# Side-chain changes in a nanobody designed against an archaeal restriction endonuclease

The target was an archaeal restriction endonuclease, or possibly one domain of it: MEEEQDLKDLAASFLIPFLKEDRKKVKMIKDVKRETKNGKEYKFDFLILDEELNEEIGVLCKDWNRSISVNVVNSFVKTIKNLDLSFGIMIADKFSGPARVREENCDSLALINRGQMINWLQLKEENLSL

The starting nanobody, numbered sequentially along its chain, was: QVQLQESGGGLVQAGGSLRLSCTASGRIPIGYNMGWFRQAPGKDREFVAAIHWIGGSTDNAGSVKGRFTISRDNAKNTVYLQMNSLKPEDTAVYYCAAFRKSDRDGGGPNTYWGQGTQVTVSS

Predicted structure:
């Protein structure tokens, strides 16, 4: 059984080229803390700033051995809302069926698994060989 | 702002094929899918096909499933609709769109639209 790439490292490898494909003023900041006006603190593995569109995107990587539940996703959506972020990306190996249903009903949320990131990176490599 | 430009429309005989292209200029907000809608005379605009912003998974309306294929060339910031086995019922103005998941059923206030390209399928 082969060892898989670290999820957070894979996410960084995916997010940078993905976002820079059609964005010119994008910054990615690792290990970021943000506070609400009430002083409640939230942590993200990455915060992505698109200065041209004035978008702020919070990214959490959940490197768990089990499927991510809808309750975890709901908490993340609430965090994105409380911080008035433009979008939230949760990255994990597996998401539960209810979590995927929650994603489909939330425009400010993306749930991205390892396979989706690998597939995108492979497609990008194929386009570069052209 | 995002601008979407369609091309490739025209007149074709039933059973024929057309390939529509949509090129985006400017930046599509994160989380937006791209796709195609169409509007026949006297009818509401309807969903045709979409491609997911990550991973490239696709979704087609039942009426075009198996006949139309959506694809994307990220290097050219372009989305394609390959339309095969065309029928007179496919006659419509075809619109490229960038849209949120919640806006799939007919577009919403946050949807970016192209100007449309006419597809006419003669019998």
């Amino acid at each position: 059984m082969e060892e898989e790439q670290d999820l957070k490292d894979l996410a960084a490898s995916f997010l940078i080229p993905f976002l820079k494909e059609d964005r010119k003023k994008v910054k990615m900041i690792k290990d970021v803390k943000r506070e609400t006006k009430n002083g409640k603190e939230y942590k993200f593995d990455f915060l992505i700033l698109d200065e041209e569109l004035n978008e702020e995107i919070g990214v959490l990587c959940k490197d768990w051995n089990r499927s991510i539940s809808v309750n975890v996703v709901n908490s993340f959506v609430k965090t994105i809302k409380n911080l008035d972020l433009s979008f939230g990306i949760m990255i994990a190996d597996k998401f539960s069926g209810p979590a995927r249903v929650r994603e489909e009903n939330c425009d400010s949320l993306a749930l991205i698994n390892r396979g989706q990131m690998i597939n995108w990176l492979q497609l990008k490599e194929e386009n570069l060989s052209l | 702002q995002v601008q979407l430009q369609e091309s490739g429309g025209g007149l074709v005989q039933a059973g024929g094929s057309l390939r529509l292209s949509c090129t985006a200029s400017g930046r599509i907000p994160i989380g937006y899918n791209m796709g195609w809608f169409r509007q026949a005379p006297g009818k509401d605009r309807e969903f045709v096909a979409a491609i997911h912003w990550i991973g490239g998974s696709t979704d087609n309306a039942g009426s075009v499933k198996g006949r139309f294929t959506i694809s994307r060339d990220n290097a050219k910031n372009t989305v394609y609709l390959q339309m095969n086995s065309l029928k007179p019922e496919d006659t419509a103005v075809y619109y490229c769109a960038a849209f949120r998941k919640s806006d799939r059923d007919g577009g919403g206030p946050n949807t970016y639209w192209g100007q449309g390209t006419q597809v006419t399928v003669s019998s």

All structures and binding outcomes were computed predictions rather than laboratory measurements.

## W53->F + I54->R

W53->F + I54->R seemed to diminish predicted affinity sharply relative to the starting design, which served as the reference. Binder W53 had rested against target F18, F87 and A110, and binder I54 against target F14, F18 and I112. The mutant could not be placed reliably. Arginine probably suited this nonpolar patch poorly, although the smaller ring at position 53 may also have mattered.

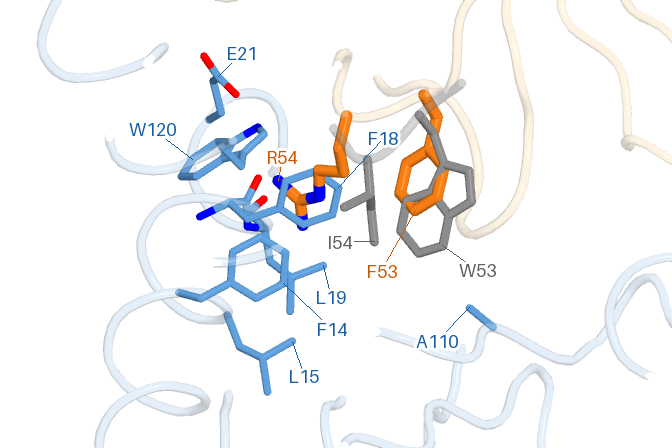
W53->F + I54->R laid onto the earlier pose near target F14, F18 and A110, with old side chains gray, new ones orange and target residues blue. Only one of the repeated predictions is pictured each time, with dashes for its possible hydrogen bonds; the text counts only contacts that most of the models share.

## P29->T + R100->Y

The binder bearing P29->T + R100->Y was predicted to engage the target far less tightly than the reference, and had no dependable binding pose. Binder P29 had only grazed the target, whereas R100 had formed a salt bridge with target D107. Tyrosine could not supply that charge, and losing proline may also have loosened CDR1.

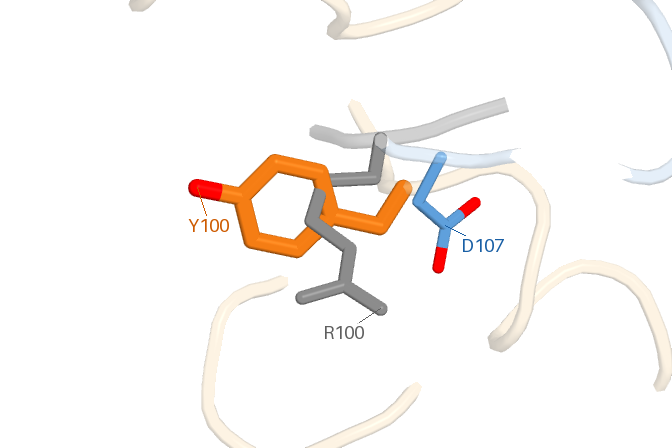
R100->Y beside target D107.

## I54->N + K101->R

Judged against the reference, I54->N + K101->R conferred greatly diminished predicted binding, leaving the binder's placement uncertain. Binder K101 had hydrogen-bonded to the backbone of target E103, C106 and L109, an arrangement that may fit lysine's compact ammonium group better than arginine's broad guanidinium. Asparagine also put a polar amide where binder I54 had met hydrophobic side chains.

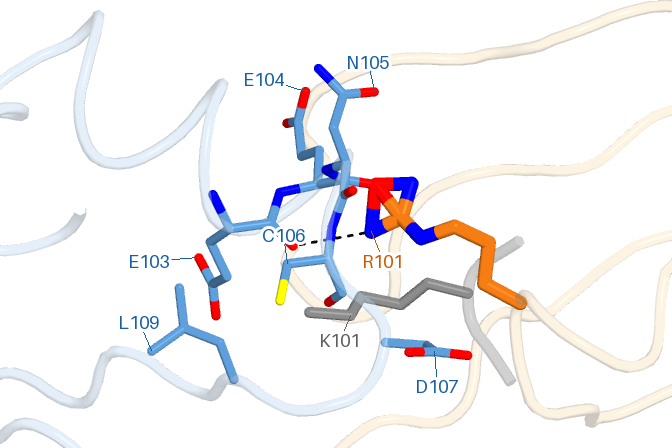
K101->R among target E103, C106, D107 and L109.

## N33->T + T58->L

N33->T + T58->L appeared to enhance predicted affinity, and this mutant became the reference. Neither position touched the target consistently, before or after. Elsewhere, binder I30 gained packing and a backbone hydrogen bond with target E55, and binder W53 reached target L19. The benefit may have come indirectly through loop positioning, and could not be assigned to either change.

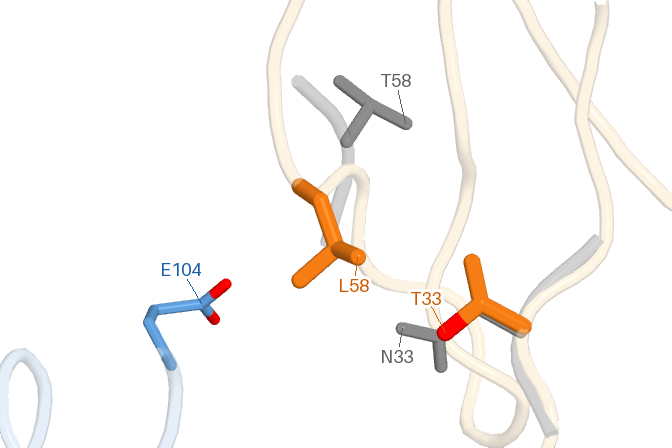
N33->T + T58->L with target E104, the old binder laid onto the new pose.

## P29->D + K101->R

With P29->D + K101->R, the binder was expected to hold the target much less tightly than the reference did. No credible complex emerged. Arginine again replaced the lysine that bonded to the target backbone, adding to the suspicion that it fitted badly. However, the new aspartate could also have been repelled by nearby target E55.

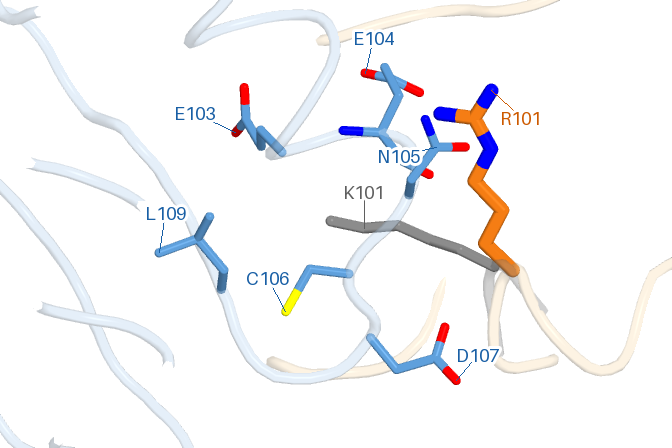
K101->R laid onto the earlier pose near target E103, C106, D107 and L109.

## G31->P

Compared with the reference, G31->P gave much poorer modelled binding and no trustworthy pose. Binder G31 had made only glancing contact with target F87 and D107. Proline restricts the backbone and lacks an amide hydrogen, so it may have prevented CDR1 from adopting its binding shape.

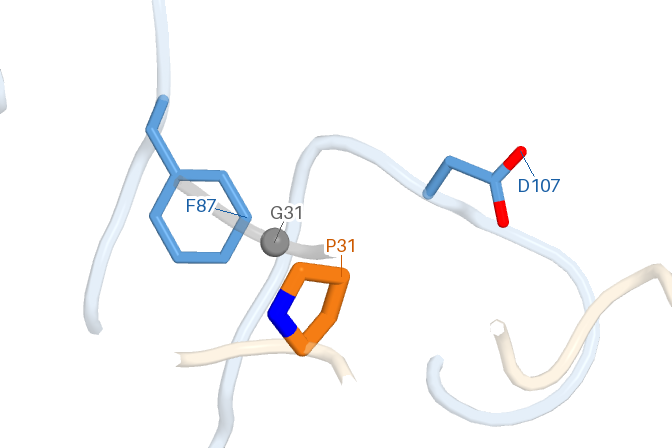
G31->P beside target F87 and D107.

## G31->V

G31->V seemed to enhance computed affinity greatly and was carried forward. Valine packed against target D107 and S108, apparently filling space that glycine had left empty without imposing proline's constraints. CDR2 contacts shifted too: binder H52 gained target F87 and binder I54 gained target L19 and I89, while binder W53 lost its packing against target F18, L19 and F87.

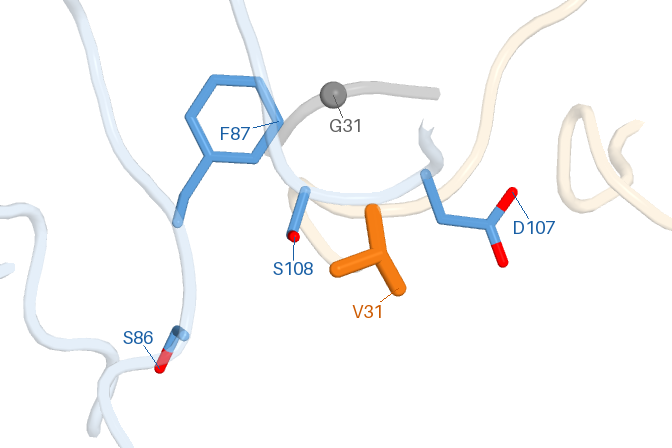
G31->V beside target S86, F87, D107 and S108.

## P29->S + R100->M

The mutant carrying P29->S + R100->M was predicted to bind less tightly than the reference. Serine added a hydrogen bond to target E55, while methionine kept the packing against target D107 but forfeited the salt bridge. Binder V31 also lost its hold on target D107 and S108, and binder I30 on target R23. Together, these losses seemingly outweighed the new bond and some recovered packing by binder W53.

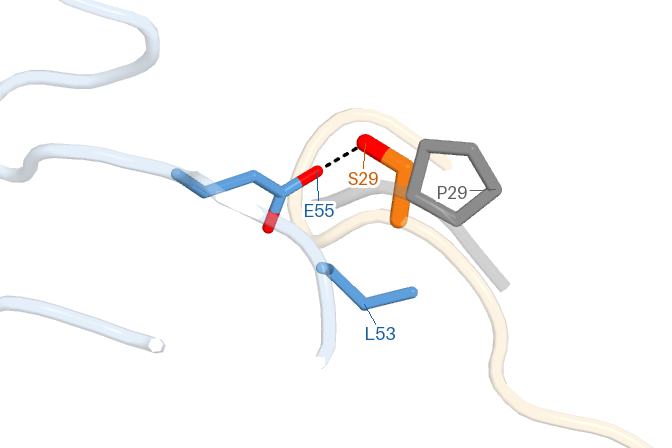
P29->S beside target L53 and E55.

## V31->N + S57->R

Set against the reference, V31->N + S57->R conferred weaker predicted binding. Asparagine still lay against target D107 but no longer against S108, suggesting a poorer fit than the branched, nonpolar valine. Binder S57 had brushed target E104, yet arginine found no lasting partner despite that nearby negative charge.

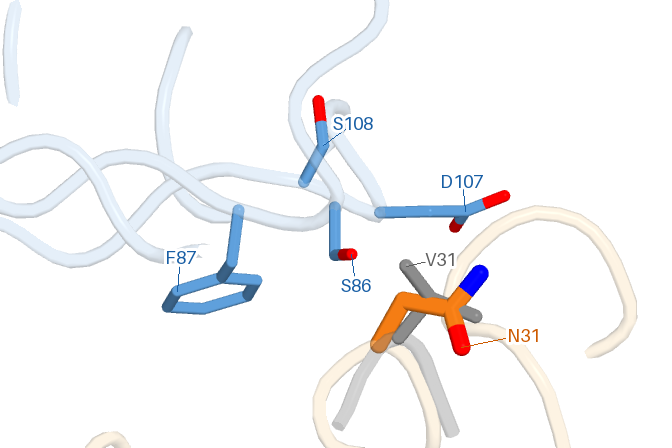
V31->N beside target S86, F87, D107 and S108.

## I54->Y + R100->K

I54->Y + R100->K appeared to raise modelled affinity, and both changes entered the reference. Tyrosine kept isoleucine's contacts with target A110 and I112 but exchanged target F18, L19, F87 and I89 for E103. Its hydroxyl-bearing ring may have suited this border between nonpolar and acidic surfaces. Binder H52 left target F87 and hydrogen-bonded to target E104. Lysine packed against target D107 without a salt bridge, so that bridge was dispensable here. Neither change was tested alone.

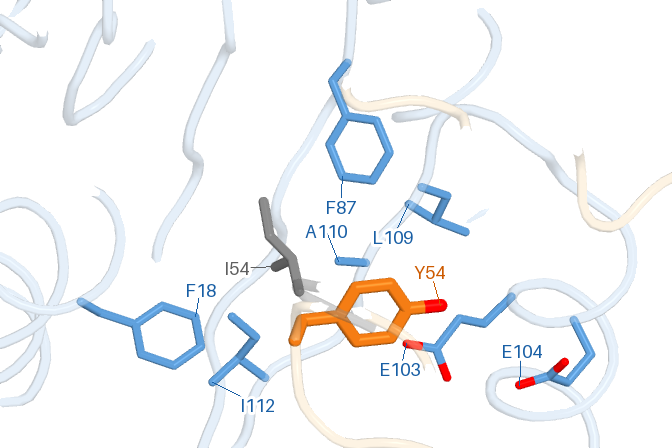
I54->Y among target F18, F87, E103, A110 and I112.

## I30->L + K100->G

The binder bearing I30->L + K100->G engaged the target far less tightly than the reference in the prediction, and adopted a different pose. Binder I30 had nestled among target R23, E55, I57 and F87, its backbone bonded to E55, whereas leucine met only target F18 and F87. Glycine lost lysine's contact with target D107. Altered branching in CDR1, a more flexible CDR3, or both could have been responsible.

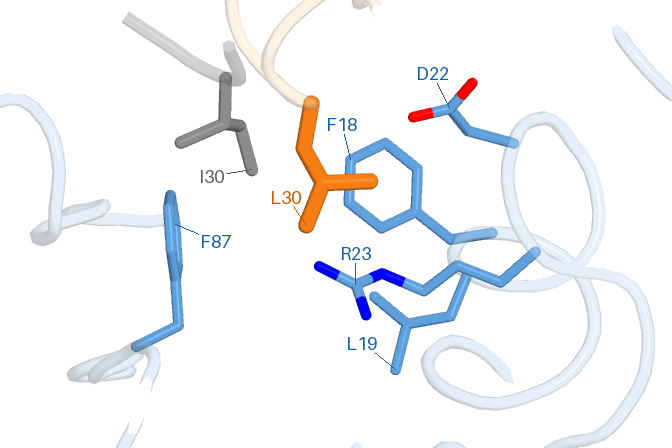
I30->L near target F18, R23 and F87, the old binder laid onto the new pose.

## Y54->D + S102->L

Relative to the reference, Y54->D + S102->L brought a large loss of predicted binding, again with an altered pose. Aspartate kept none of tyrosine's packing and may have been repelled by target E103. Binder S102 had hydrogen-bonded to target D107 through both backbone and side chain. Leucine, lacking a hydroxyl, lay instead against target F18, I112, Q116 and W120.

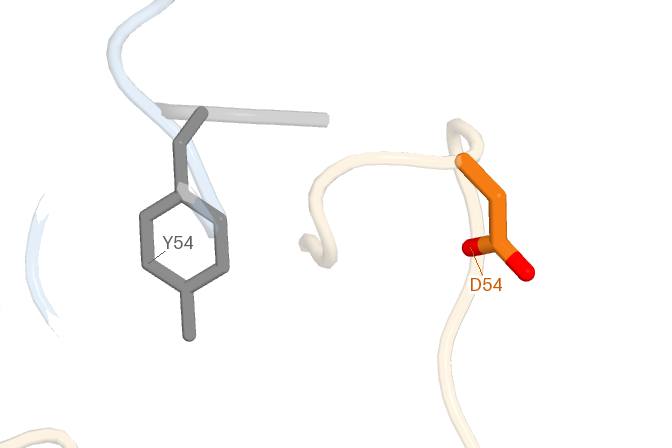
Y54->D, the old binder laid onto the new pose, with no target residue near enough to draw.

## I28->M + I30->R

I28->M + I30->R seemed to reduce computed affinity severely. Binder I28 had been peripheral, and methionine made no persistent contact. Arginine reached target R23, L53 and the backbone of D22 but abandoned E55, I57 and F87, plausibly because a long, charged chain fitted that partly hydrophobic site poorly. Binder R27 also lost its salt bridge to target D50.

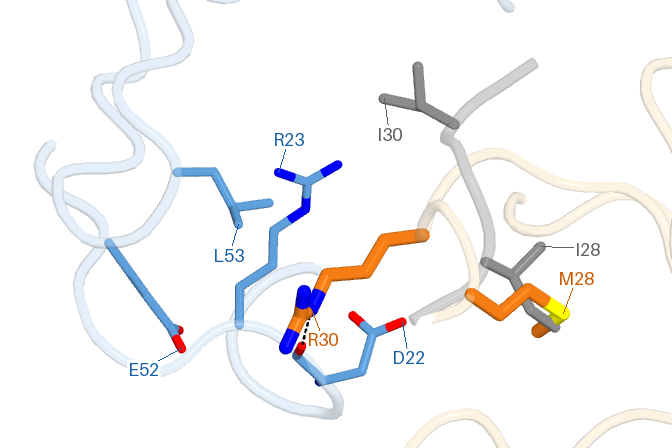
I28->M + I30->R near target D22, R23, E52 and L53, the old binder laid onto the new pose.

## R27->Q + P29->G

The mutant with R27->Q + P29->G was expected to bind about as tightly as the reference, which was retained. Glutamine kept contact with target L53 but lost arginine's salt bridges to target D50 and E52. Relief of repulsion from target R23, and new packing of binder I30 against target S86, may have compensated. Glycine, like proline, only skimmed the surface.

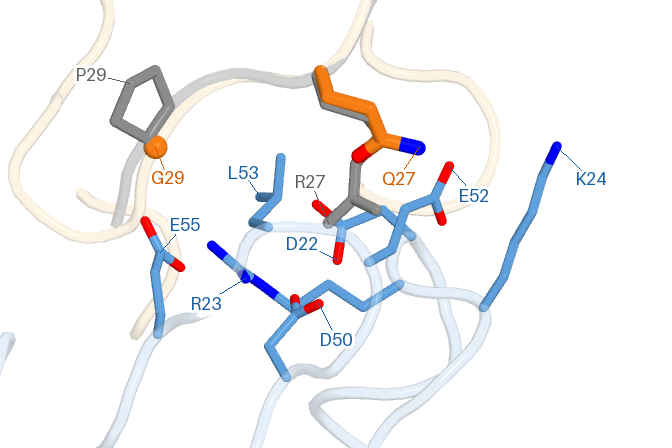
R27->Q + P29->G near target R23, D50, E52, L53 and E55.

## V31->G + K101->N

Judged against the reference, V31->G + K101->N conferred far weaker predicted binding. Glycine gave up valine's packing against target D107 and S108, reversing an earlier gain. Asparagine preserved lysine's hydrogen bonds to the backbone of target E103 and C106 but not L109, perhaps because it was too short. A new salt bridge from binder R104 to target E104 evidently did not offset these losses.

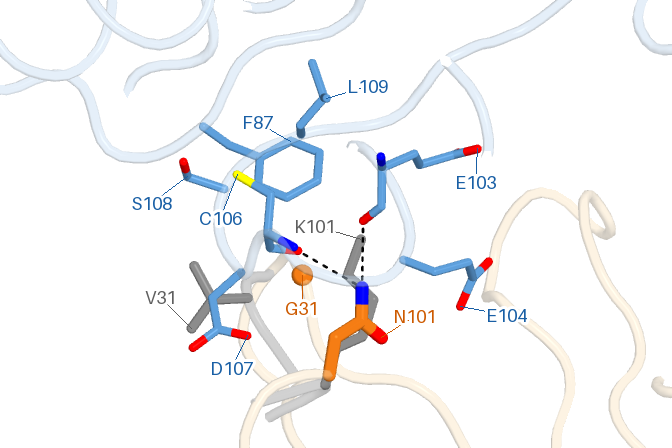
V31->G + K101->N near target E103, C106, D107, S108 and L109.

## The final design and the target's preferences

The best design carried N33->T + T58->L + G31->V + I54->Y + R100->K and was predicted, with a confidently modelled interface, to bind far better than the starting nanobody: QVQLQESGGGLVQAGGSLRLSCTASGRIPIVYTMGWFRQAPGKDREFVAAIHWYGGSLDNAGSVKGRFTISRDNAKNTVYLQMNSLKPEDTAVYYCAAFKKSDRDGGGPNTYWGQGTQVTVSS

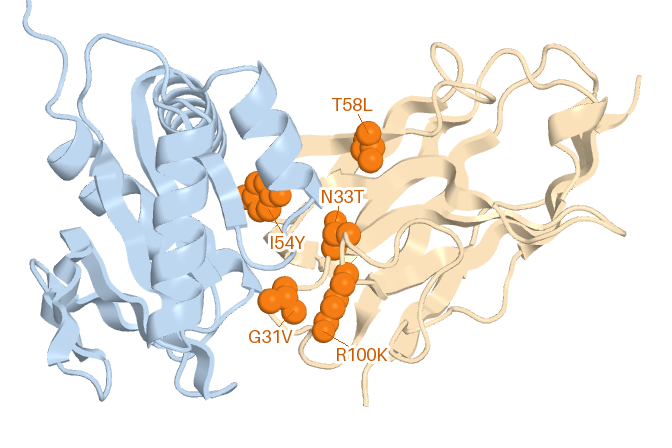
The final complex, with the target pale blue, the binder pale orange and side chains differing from the start as orange spheres.

The predictions favored a binder that covered the target's hydrophobic patch while gripping the loop around target D107. On the patch, they favored isoleucine at binder position 30, against target I57 and F87, and a large aromatic at position 53, where the final tryptophan again met target F18, L19 and F87, as well as I89. At its edge, binder Y54 spanned target E103, A110 and I112, while binder H52 bonded to target E104.

At the loop, the clearest preference was for a small, branched, nonpolar side chain at binder position 31, valine being the only gain traced to a single change. The favored designs also kept binder K101 to bond with the target backbone, S102 to bond with target D107, and lysine or arginine at position 100. Binder T33 and L58 helped as a pair, whereas the salt bridges of binder R27 appeared replaceable.

The predictions disfavored proline or glycine at binder position 31. Less certainly, because these changes came in pairs, they argued against charged or small polar side chains at position 54, uncharged ones at position 100, and replacing binder I30, K101 or S102, even with close relatives such as leucine for I30 or arginine for K101.